# Designing a minibinder against a Knr4/Smi1-like domain-containing protein

The surface that our binder covers on this Knr4/Smi1-like domain-containing protein is a patch of loops bordered by helices and a strand, with a mixture of charged and nonpolar side chains.

The target sequence is: MNYSQVEQFIKENVEDDDFTGRISIEKINEIQESLNVKLPESYKWFLKNYGAGGIYGVDILGHGKVSPRVVTVTENYRNHYGLIDGIVVIEYVDEFSYCLDTNKMEGGECPVILWENQEDYGRTVADNFLYFFMEELEESKENWEEDEDWEDEE

We start from this 67-residue minibinder: NEKLKLLEEALMFLEIAKREVLKEDVSEDGDEGESLRERMRKKRRKINELEDVIDYFKREIEELRQQ

The predicted pose of the binder on its target:
């Protein structure tokens, strides 16, 4: 699995406003400085090309239209929910969050974990962001297609 | 002064809108084709968009108060 496969998947399925849009290397560096982390290459690729968002209901944090939302959310978790340094919140659903564990960076990538406010940091759901992102997109598309059974011709 | 008042009013309405979205009960079944997880994600996206603009307005207000 490589970036081109994910890019093609997105190109074939994206609608207007699904993503907030590309950001510069300078903004990516500002995010890293604000959080005092080094981000994995695949997540930097996502920021550089898409900013924030997703399709089929996937909603990855990054840089909003006007604010660096991944910074704001991660800092809020650190300040109010006890999130340790080095963990970056990239998606949240109600009571749990998916996070990058940059404390375990290897070869420019780090695992994605599930974190549940007071839960431990050992619940790995993906070895890197690119795999996590593609799995989220594929699973969400599959659910969307099942809802289209009504449109089967013939 | 006038710009500051407008920004403060806009922020107040945005915070109210965010509070109303947070009150939405996603556990109630509405559309059977939409999972609970999908409804939670939609609510999350609304909150994220509001917080994006809220954070921007807070920064603008702070800068104006320091001039």
């Amino acid at each position: 699995m490589n970036y081109s496969q994910v890019e093609q998947f997105i190109k074939e399925n994206v609608e207007d406003d699904d993503f907030t849009g590309r950001i510069s290397i300078e903004k990516i560096n500002e995010i890293q400085e604000s959080l005092n982390v080094k981000l994995p290459e695949s997540y930097k690729w996502f920021l550089k090309n898409y900013g924030a968002g997703g399709i089929y209901g996937v909603d990855i944090l990054g840089h909003g239209k006007v604010s660096p939302r991944v910074v704001t959310v991660t800092e809020n978790y650190r300040n109010h929910y006890g999130l340790i340094d080095g963990i970056v919140v990239i998606e949240y659903v109600d009571e749990f969050s998916y996070c990058l564990d940059t404390n375990k960076m290897e070869g420019g990538e780090c695992p994605v974990i599930l974190w549940e406010n007071q839960e431990d940091y050992g619940r790995t759901v993906a070895d890197n962001f690119l795999y996590f992102f593609m799995e989220e997109l594929e699973e969400s598309k599959e659910n969307w297609e099942e809802d289209e059974d009504w449109e089967d011709e013939e | 002064n006038e710009k500051l008042k407008l920004l403060e009013e806009a922020l107040m309405f945005l915070e109210i809108a965010k509070r109303e979205v947070l009150k939405e009960d996603v556990s109630e079944d509405g559309d059977e084709g939409e999972s609970l997880r999908e409804r939670m994600r939609k609510k999350r996206r609304k909150i994220n968009e509001l917080e994006d603009v809220i954070d921007y307005f807070k920064r603008e207000i702070e800068e104006l108060r320091q001039q």

The binder meets the target with its second helix, from Arg37 to Tyr56. A script chooses the edits, and each mutant is built on and compared with the working design, meaning the best one so far. None of these binders has been made or tested, so both the structures and their effects on binding are predictions.

1. We begin with Asp52Tyr, which is predicted to be damaging. The binder's aspartate packs against target Gly64 and Arg69 and hydrogen-bonds to the backbone of Lys65, Val66 and Ser67. With tyrosine there, the binder cannot be placed reliably. A small carboxylate suits a loop's backbone amides, and a bulky ring probably cannot replace it. We keep the starting design.

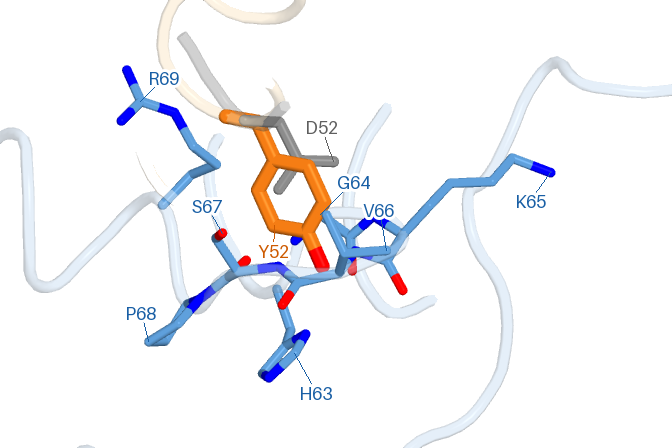
Asp52Tyr is overlaid on the earlier pose beside target residues His63 to Arg69, with the old side chain gray, the new one orange and the target blue. Only one of the repeated predictions is pictured each time, with dashes for its possible hydrogen bonds; the text goes by what most predictions agree on, which may be fewer bonds.

2. Tyr56Glu underperforms in silico. The binder's tyrosine, a helical turn beyond Asp52, rests against target Val66, and its backbone hydrogen-bonds to Ser67. The mutant has no dependable docking arrangement, perhaps because a charged group is a poor partner for valine. Tyr56 stays.

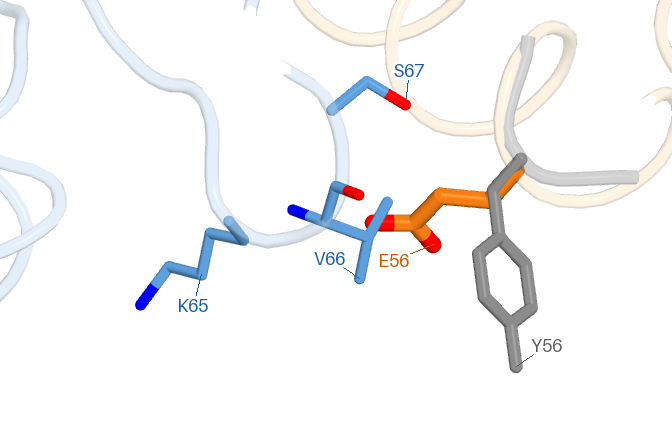
Tyr56Glu is superimposed on the earlier pose near target Lys65, Val66 and Ser67.

3. Ile47Tyr and Asp52Thr together make a poorer predicted binder. Binder Ile47 only grazes target Tyr92, whereas Asp52 is closely engaged with the target loop around Val66. The mutant's placement is uncertain. Losing the carboxylate is a plausible cause, but we cannot separate the edits, and neither is kept.

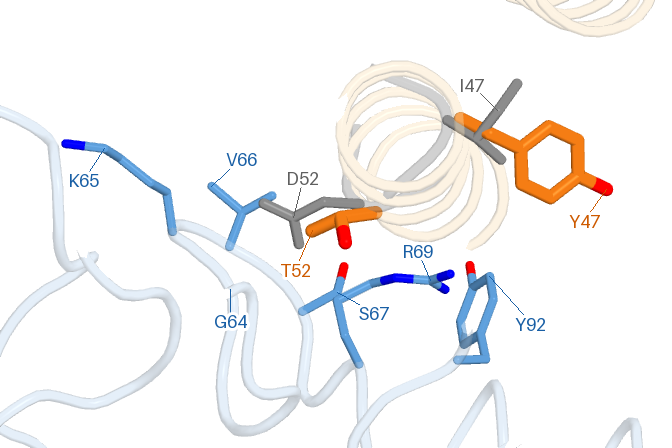
Ile47Tyr and Asp52Thr are laid onto the earlier pose, with target Gly64 to Ser67, Arg69 and Tyr92.

4. Val53Tyr is predicted to boost binding. The binder's valine hardly reaches target Val66, while the tyrosine packs against it, so the longer side chain presumably covers more of that nonpolar surface. Elsewhere on the helix, binder Arg41 gains contact with target Gly57. This mutant becomes the working design.

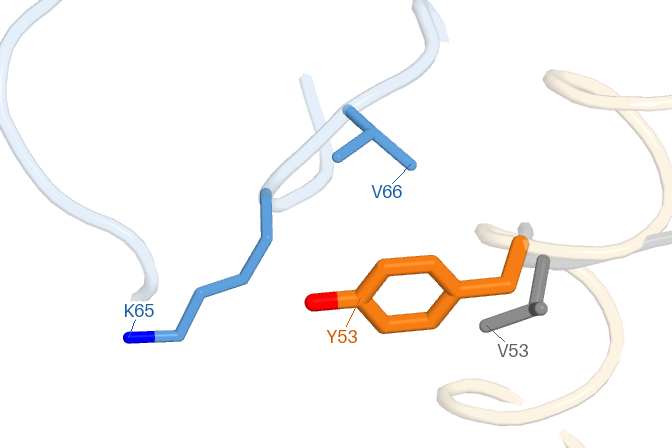
Val53Tyr appears beside target Lys65 and Val66.

5. Glu38Val is predicted to be neutral. The glutamate, early in the binder's second helix, has no stable partner. Valine leans on target Trp144, and binder Arg45 gains a hydrogen bond to the backbone of target Asp18. These additions bring no clear benefit, so we keep Glu38.

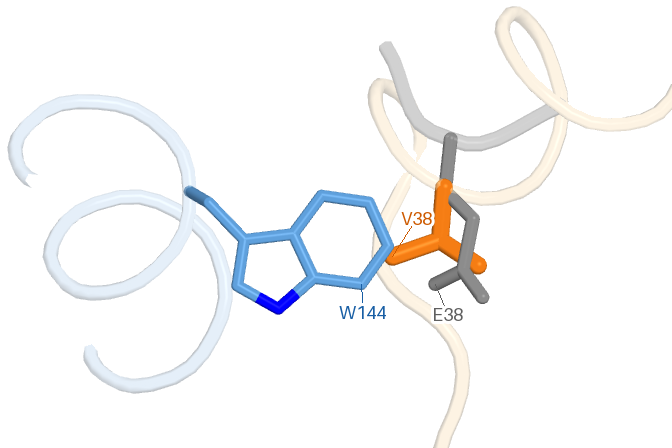
Glu38Val is shown with target Trp144.

6. Glu34Gln, in the binder loop before that helix, is predicted to be tolerated. Glutamate merely brushes target Glu151, and glutamine makes no lasting contact, which suggests a peripheral position. Binder Arg41 meanwhile exchanges packing on target Trp144 for a hydrogen bond to Ser140. The working design is unchanged.

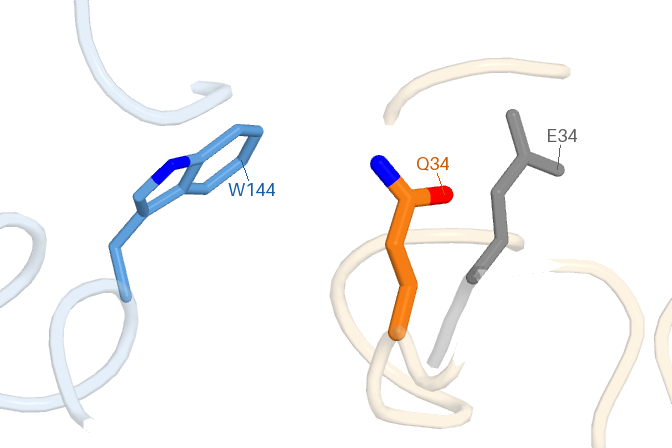
Glu34Gln is drawn with target Trp144.

7. With Arg41Tyr, the mutant outperforms the working design in silico. The binder's arginine lies against target Tyr56, Gly57 and Trp144 and hydrogen-bonds to the backbone of that Tyr56. The new tyrosine keeps the Gly57 and Trp144 contacts and bonds to the target's Gly54 backbone. A flat ring plausibly suits the space between glycine and tryptophan. Binder Arg37 also gains packing on target Trp144, and binder Arg45 a bond to the target's Asp18 backbone, although binder Glu38 approaches the like-charged target Glu148. We carry Tyr41 forward.

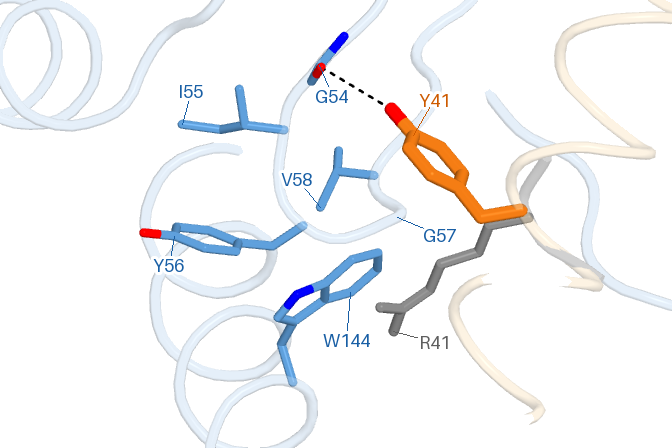
Arg41Tyr is seen among target Gly54 to Val58 and Trp144.

8. The pair Arg37Lys and Arg59Tyr is predicted to be severely deleterious. Binder Arg37 lies along target Asn143, Trp144 and Asp147, forming a salt bridge with the aspartate, while lysine only skims Asn143 and Asp147. Far down the helix, binder Arg59 touches target Pro68, but tyrosine finds no regular partner. The bonds from binder Tyr41 and Arg45 to the target backbone also disappear, though binder Glu51 gains packing on target Arg69. Either edit could be responsible, and we discard both.

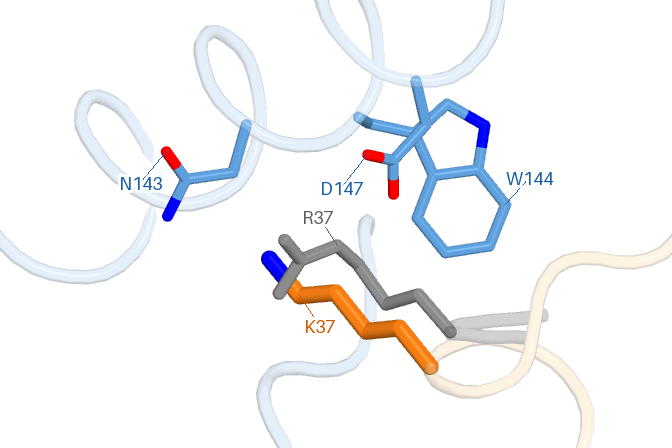
Arg37Lys is shown with target Asn143, Trp144 and Asp147.

9. Arg37Leu is predicted to diminish binding. Leucine still touches target Trp144 and Asp147, but loses Asn143 and the salt bridge. Binder Ser35 gains a hydrogen bond to target Asp147, while binder Tyr41 loses its bond to target Gly54. This acidic target helix seems to favor arginine's combination of reach and charge, and Arg37 stays.

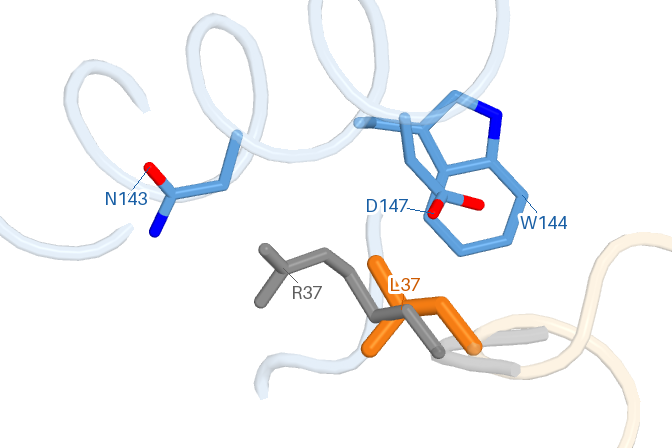
Arg37Leu appears with target Asn143, Trp144 and Asp147.

10. Combining Tyr41Phe with Arg45Glu gives a poorer predicted binder. Phenylalanine preserves the packing on target Gly57 and Trp144 but has no hydroxyl to bond with Gly54. Binder Arg45 hydrogen-bonds to the backbone of target Asp17 and Asp18, whereas glutamate holds on to nothing, possibly repelled by those acids. We cannot apportion the loss, and neither edit is retained.

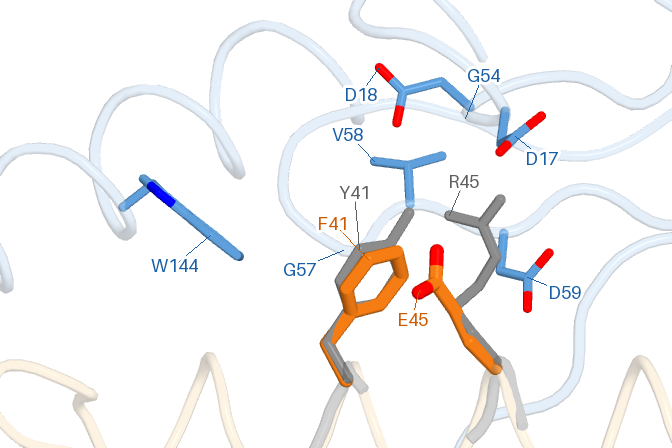
Tyr41Phe and Arg45Glu are drawn with target residues including Asp17, Asp18, Gly54, Gly57 and Trp144.

11. The Tyr56Asp mutant underperforms in silico. Aspartate still contacts target Val66, as the tyrosine does, but binder Arg59 loses its packing on target Pro68. Taken with the earlier glutamate, this suggests that the valine is better covered by a broad ring than by an acid. We keep the tyrosine.

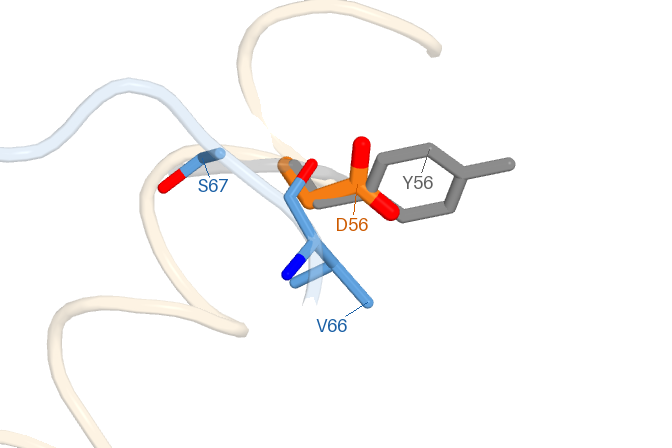
Tyr56Asp is shown near target Val66 and Ser67.

12. Ser35His is predicted to be deleterious. The serine, in the binder's loop, touches target Glu151. Histidine packs against target Asp147, Glu148 and Glu151, and hydrogen-bonds to Glu151 and the Asp147 backbone. The richer contacts do not explain the outcome, and Ser35 remains.

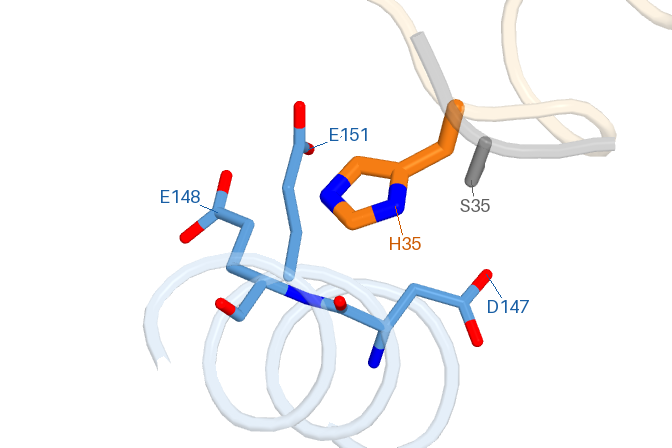
Ser35His appears beside target Asp147, Glu148 and Glu151.

13. For Tyr41Trp, the predicted effect is neutral. Tryptophan packs against target Gly57 and Trp144 just as tyrosine does, but lacks the hydrogen bond to the Gly54 backbone. That bond therefore seems dispensable, at least when a larger ring fills the site. The working design keeps Tyr41.

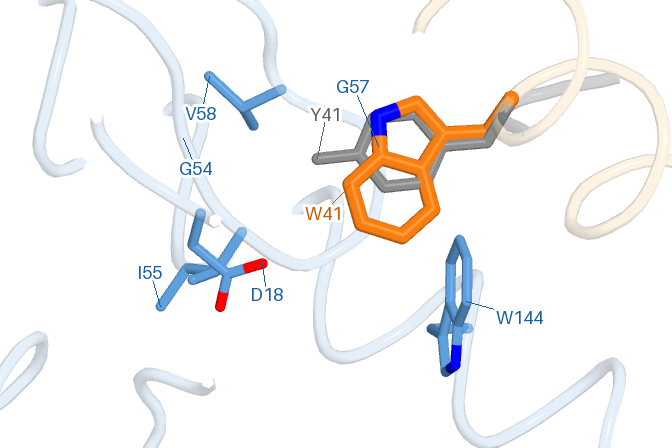
Tyr41Trp is seen with target residues including Gly54, Gly57 and Trp144.

14. Arg45Lys with Asn48Asp is predicted to be advantageous. At binder position 45, the hydrogen bonds shift from the backbone of target Asp17 and Asp18 to that of Asp18 and Gly54. A turn along, the asparagine's hydrogen bond to target Asp59 gives way to a close approach of like charges, normally a cost. Binder Tyr41 also gains packing on target Ile55 and Val58, so a closer fit on this loop may outweigh the repulsion. Neither edit can take sole credit, and both enter the working design.

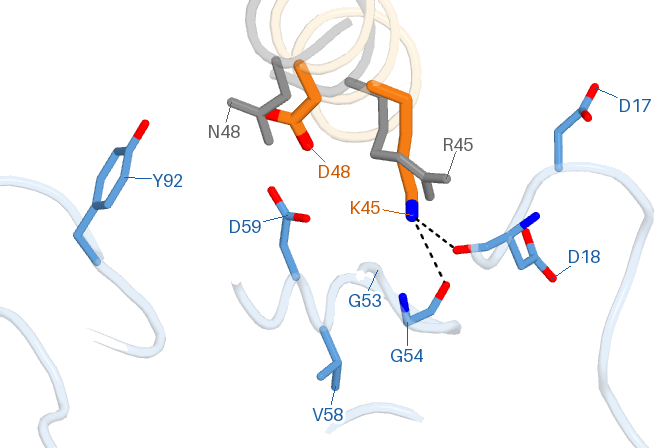
Arg45Lys and Asn48Asp are drawn with target residues including Asp17, Asp18, Gly54, Val58 and Asp59.

15. Glu51Asp is predicted to be tolerated. Midway along the binder helix, glutamate forms a salt bridge with target Arg69, which the shorter aspartate scarcely reaches. The bridge itself apparently matters little here, at least while the negative charge remains. We stay with Glu51.

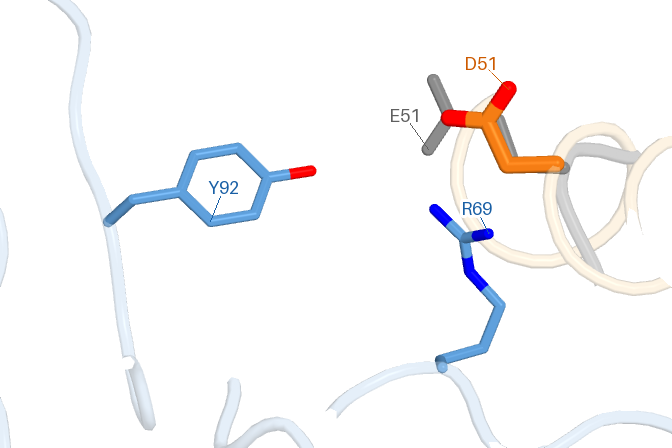
Glu51Asp is shown with target Arg69 and Tyr92.

16. Ser35Thr and Glu38Lys together leave predicted binding about the same. Threonine keeps the serine's contact with target Asp147 and adds Glu151. Lysine, like the glutamate it replaces, rests on target Trp144, and it adds a salt bridge to Glu148. Binder Asp55, however, loses packing on target Arg69, which may offset those gains. Neither edit is adopted.

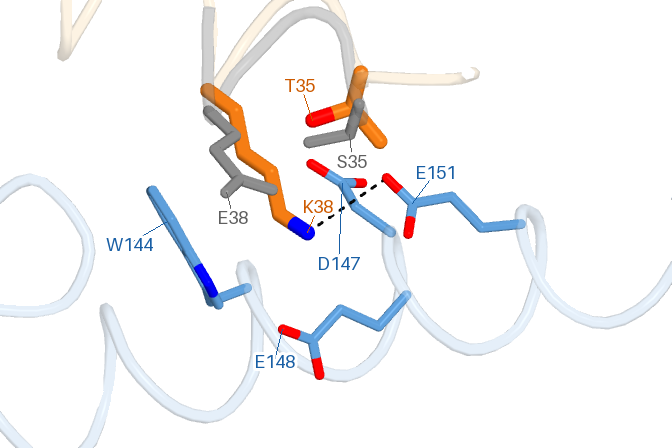
Ser35Thr and Glu38Lys appear with target Trp144, Asp147, Glu148 and Glu151.

17. Arg44Tyr is predicted to diminish binding sharply. The binder's arginine reaches from the helix to target Asp59, packing against it and forming a salt bridge. No trustworthy binding geometry emerges for the mutant. Removing the positive charge may be especially costly with binder Asp48 so close to that same target acid. Arg44 stays.

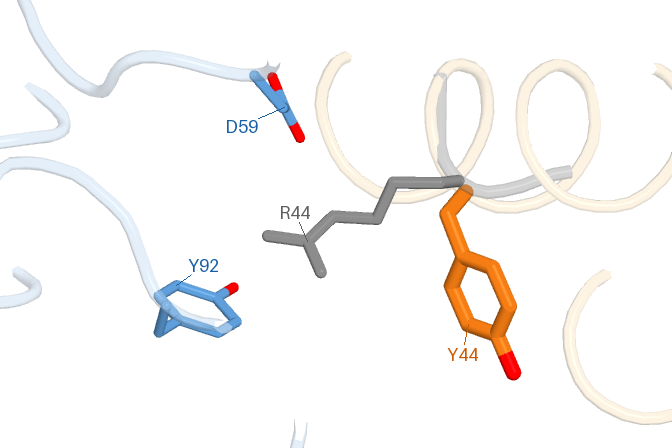
Arg44Tyr is overlaid on the earlier pose beside target Asp59 and Tyr92.

18. Glu51Lys yields a far poorer predicted binder. The edit replaces the binder's acidic partner for target Arg69 with a positive charge, and the complex can no longer be modelled with confidence. Since aspartate gives up the salt bridge without a clear penalty, repulsion or the longer side chain is a likelier cause than the missing bridge. We retain Glu51.

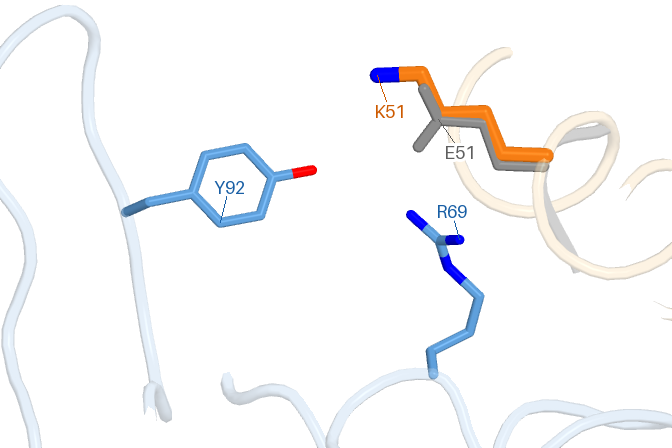
Glu51Lys is drawn with target Arg69 and Tyr92.

19. Lys45Tyr is predicted to be damaging. The binder's lysine hydrogen-bonds to the backbone of target Asp18 and Gly54, while tyrosine makes no persistent contact. Nearby, binder Tyr41 loses its packing on target Ile55 and its bonds to the Gly54 and Val58 backbone, suggesting that the lysine helps seat that ring. Lys45 is kept.

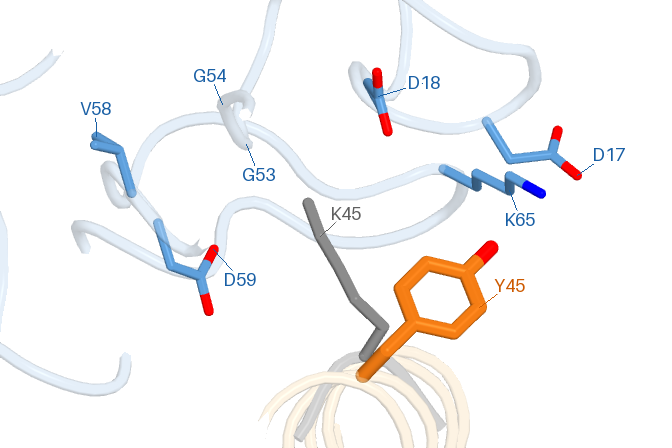
Lys45Tyr is shown with target residues including Asp17, Asp18, Gly54 and Val58.

The best design overall carries Arg41Tyr, Arg45Lys, Asn48Asp and Val53Tyr, and it is a far better predicted binder than the one we start from.

Its sequence is: NEKLKLLEEALMFLEIAKREVLKEDVSEDGDEGESLRERMYKKRKKIDELEDYIDYFKREIEELRQQ

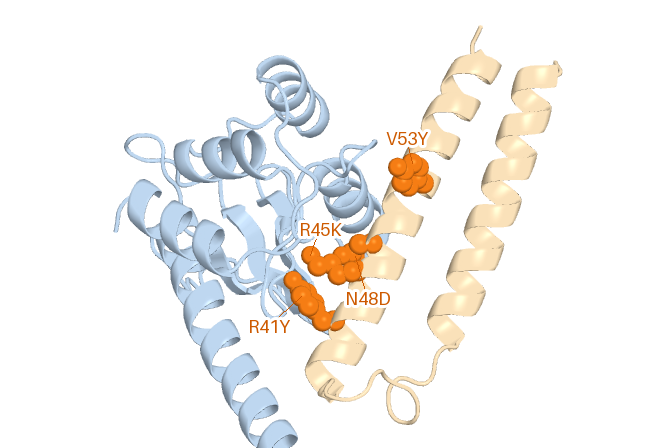
The whole final complex has the target in pale blue and the binder in pale orange, with side chains that differ from the start as orange spheres.

So what does this target want from a binder? In the final complex, which is modelled with confidence, one helix does most of the work. At its near end, the predictions favor arginine at binder position 37, lying on target Trp144 and pairing with Asp147. They favor tyrosine or tryptophan at 41, against target Gly57 and Trp144. Next come basic side chains: arginine at 44 for target Asp59, and a flexible hydrogen-bond donor at 45 for the target backbone, with lysine doing best in company with binder Asp48.

Further along, the predicted preference turns acidic, with glutamate or aspartate at binder position 51 near target Arg69, and aspartate at 52 bonding to the target loop from Lys65 to Ser67. Tyrosines at binder positions 53 and 56 cover target Val66. Binder Asp55 pairs with target Arg69, and binder Arg59 meets target Pro68 and Thr72, though no mutant isolates either contribution.

The predictions disfavor tyrosine at binder positions 44, 45 and 52, lysine at 51, acids at 56, leucine at 37 and histidine at 35. Extra contacts from positions 35 and 38 bring no computed gain in the mutants tried. What the predictions favor is keeping the matched charges and backbone hydrogen bonds while laying aromatic rings over the target's Gly57, Trp144 and Val66.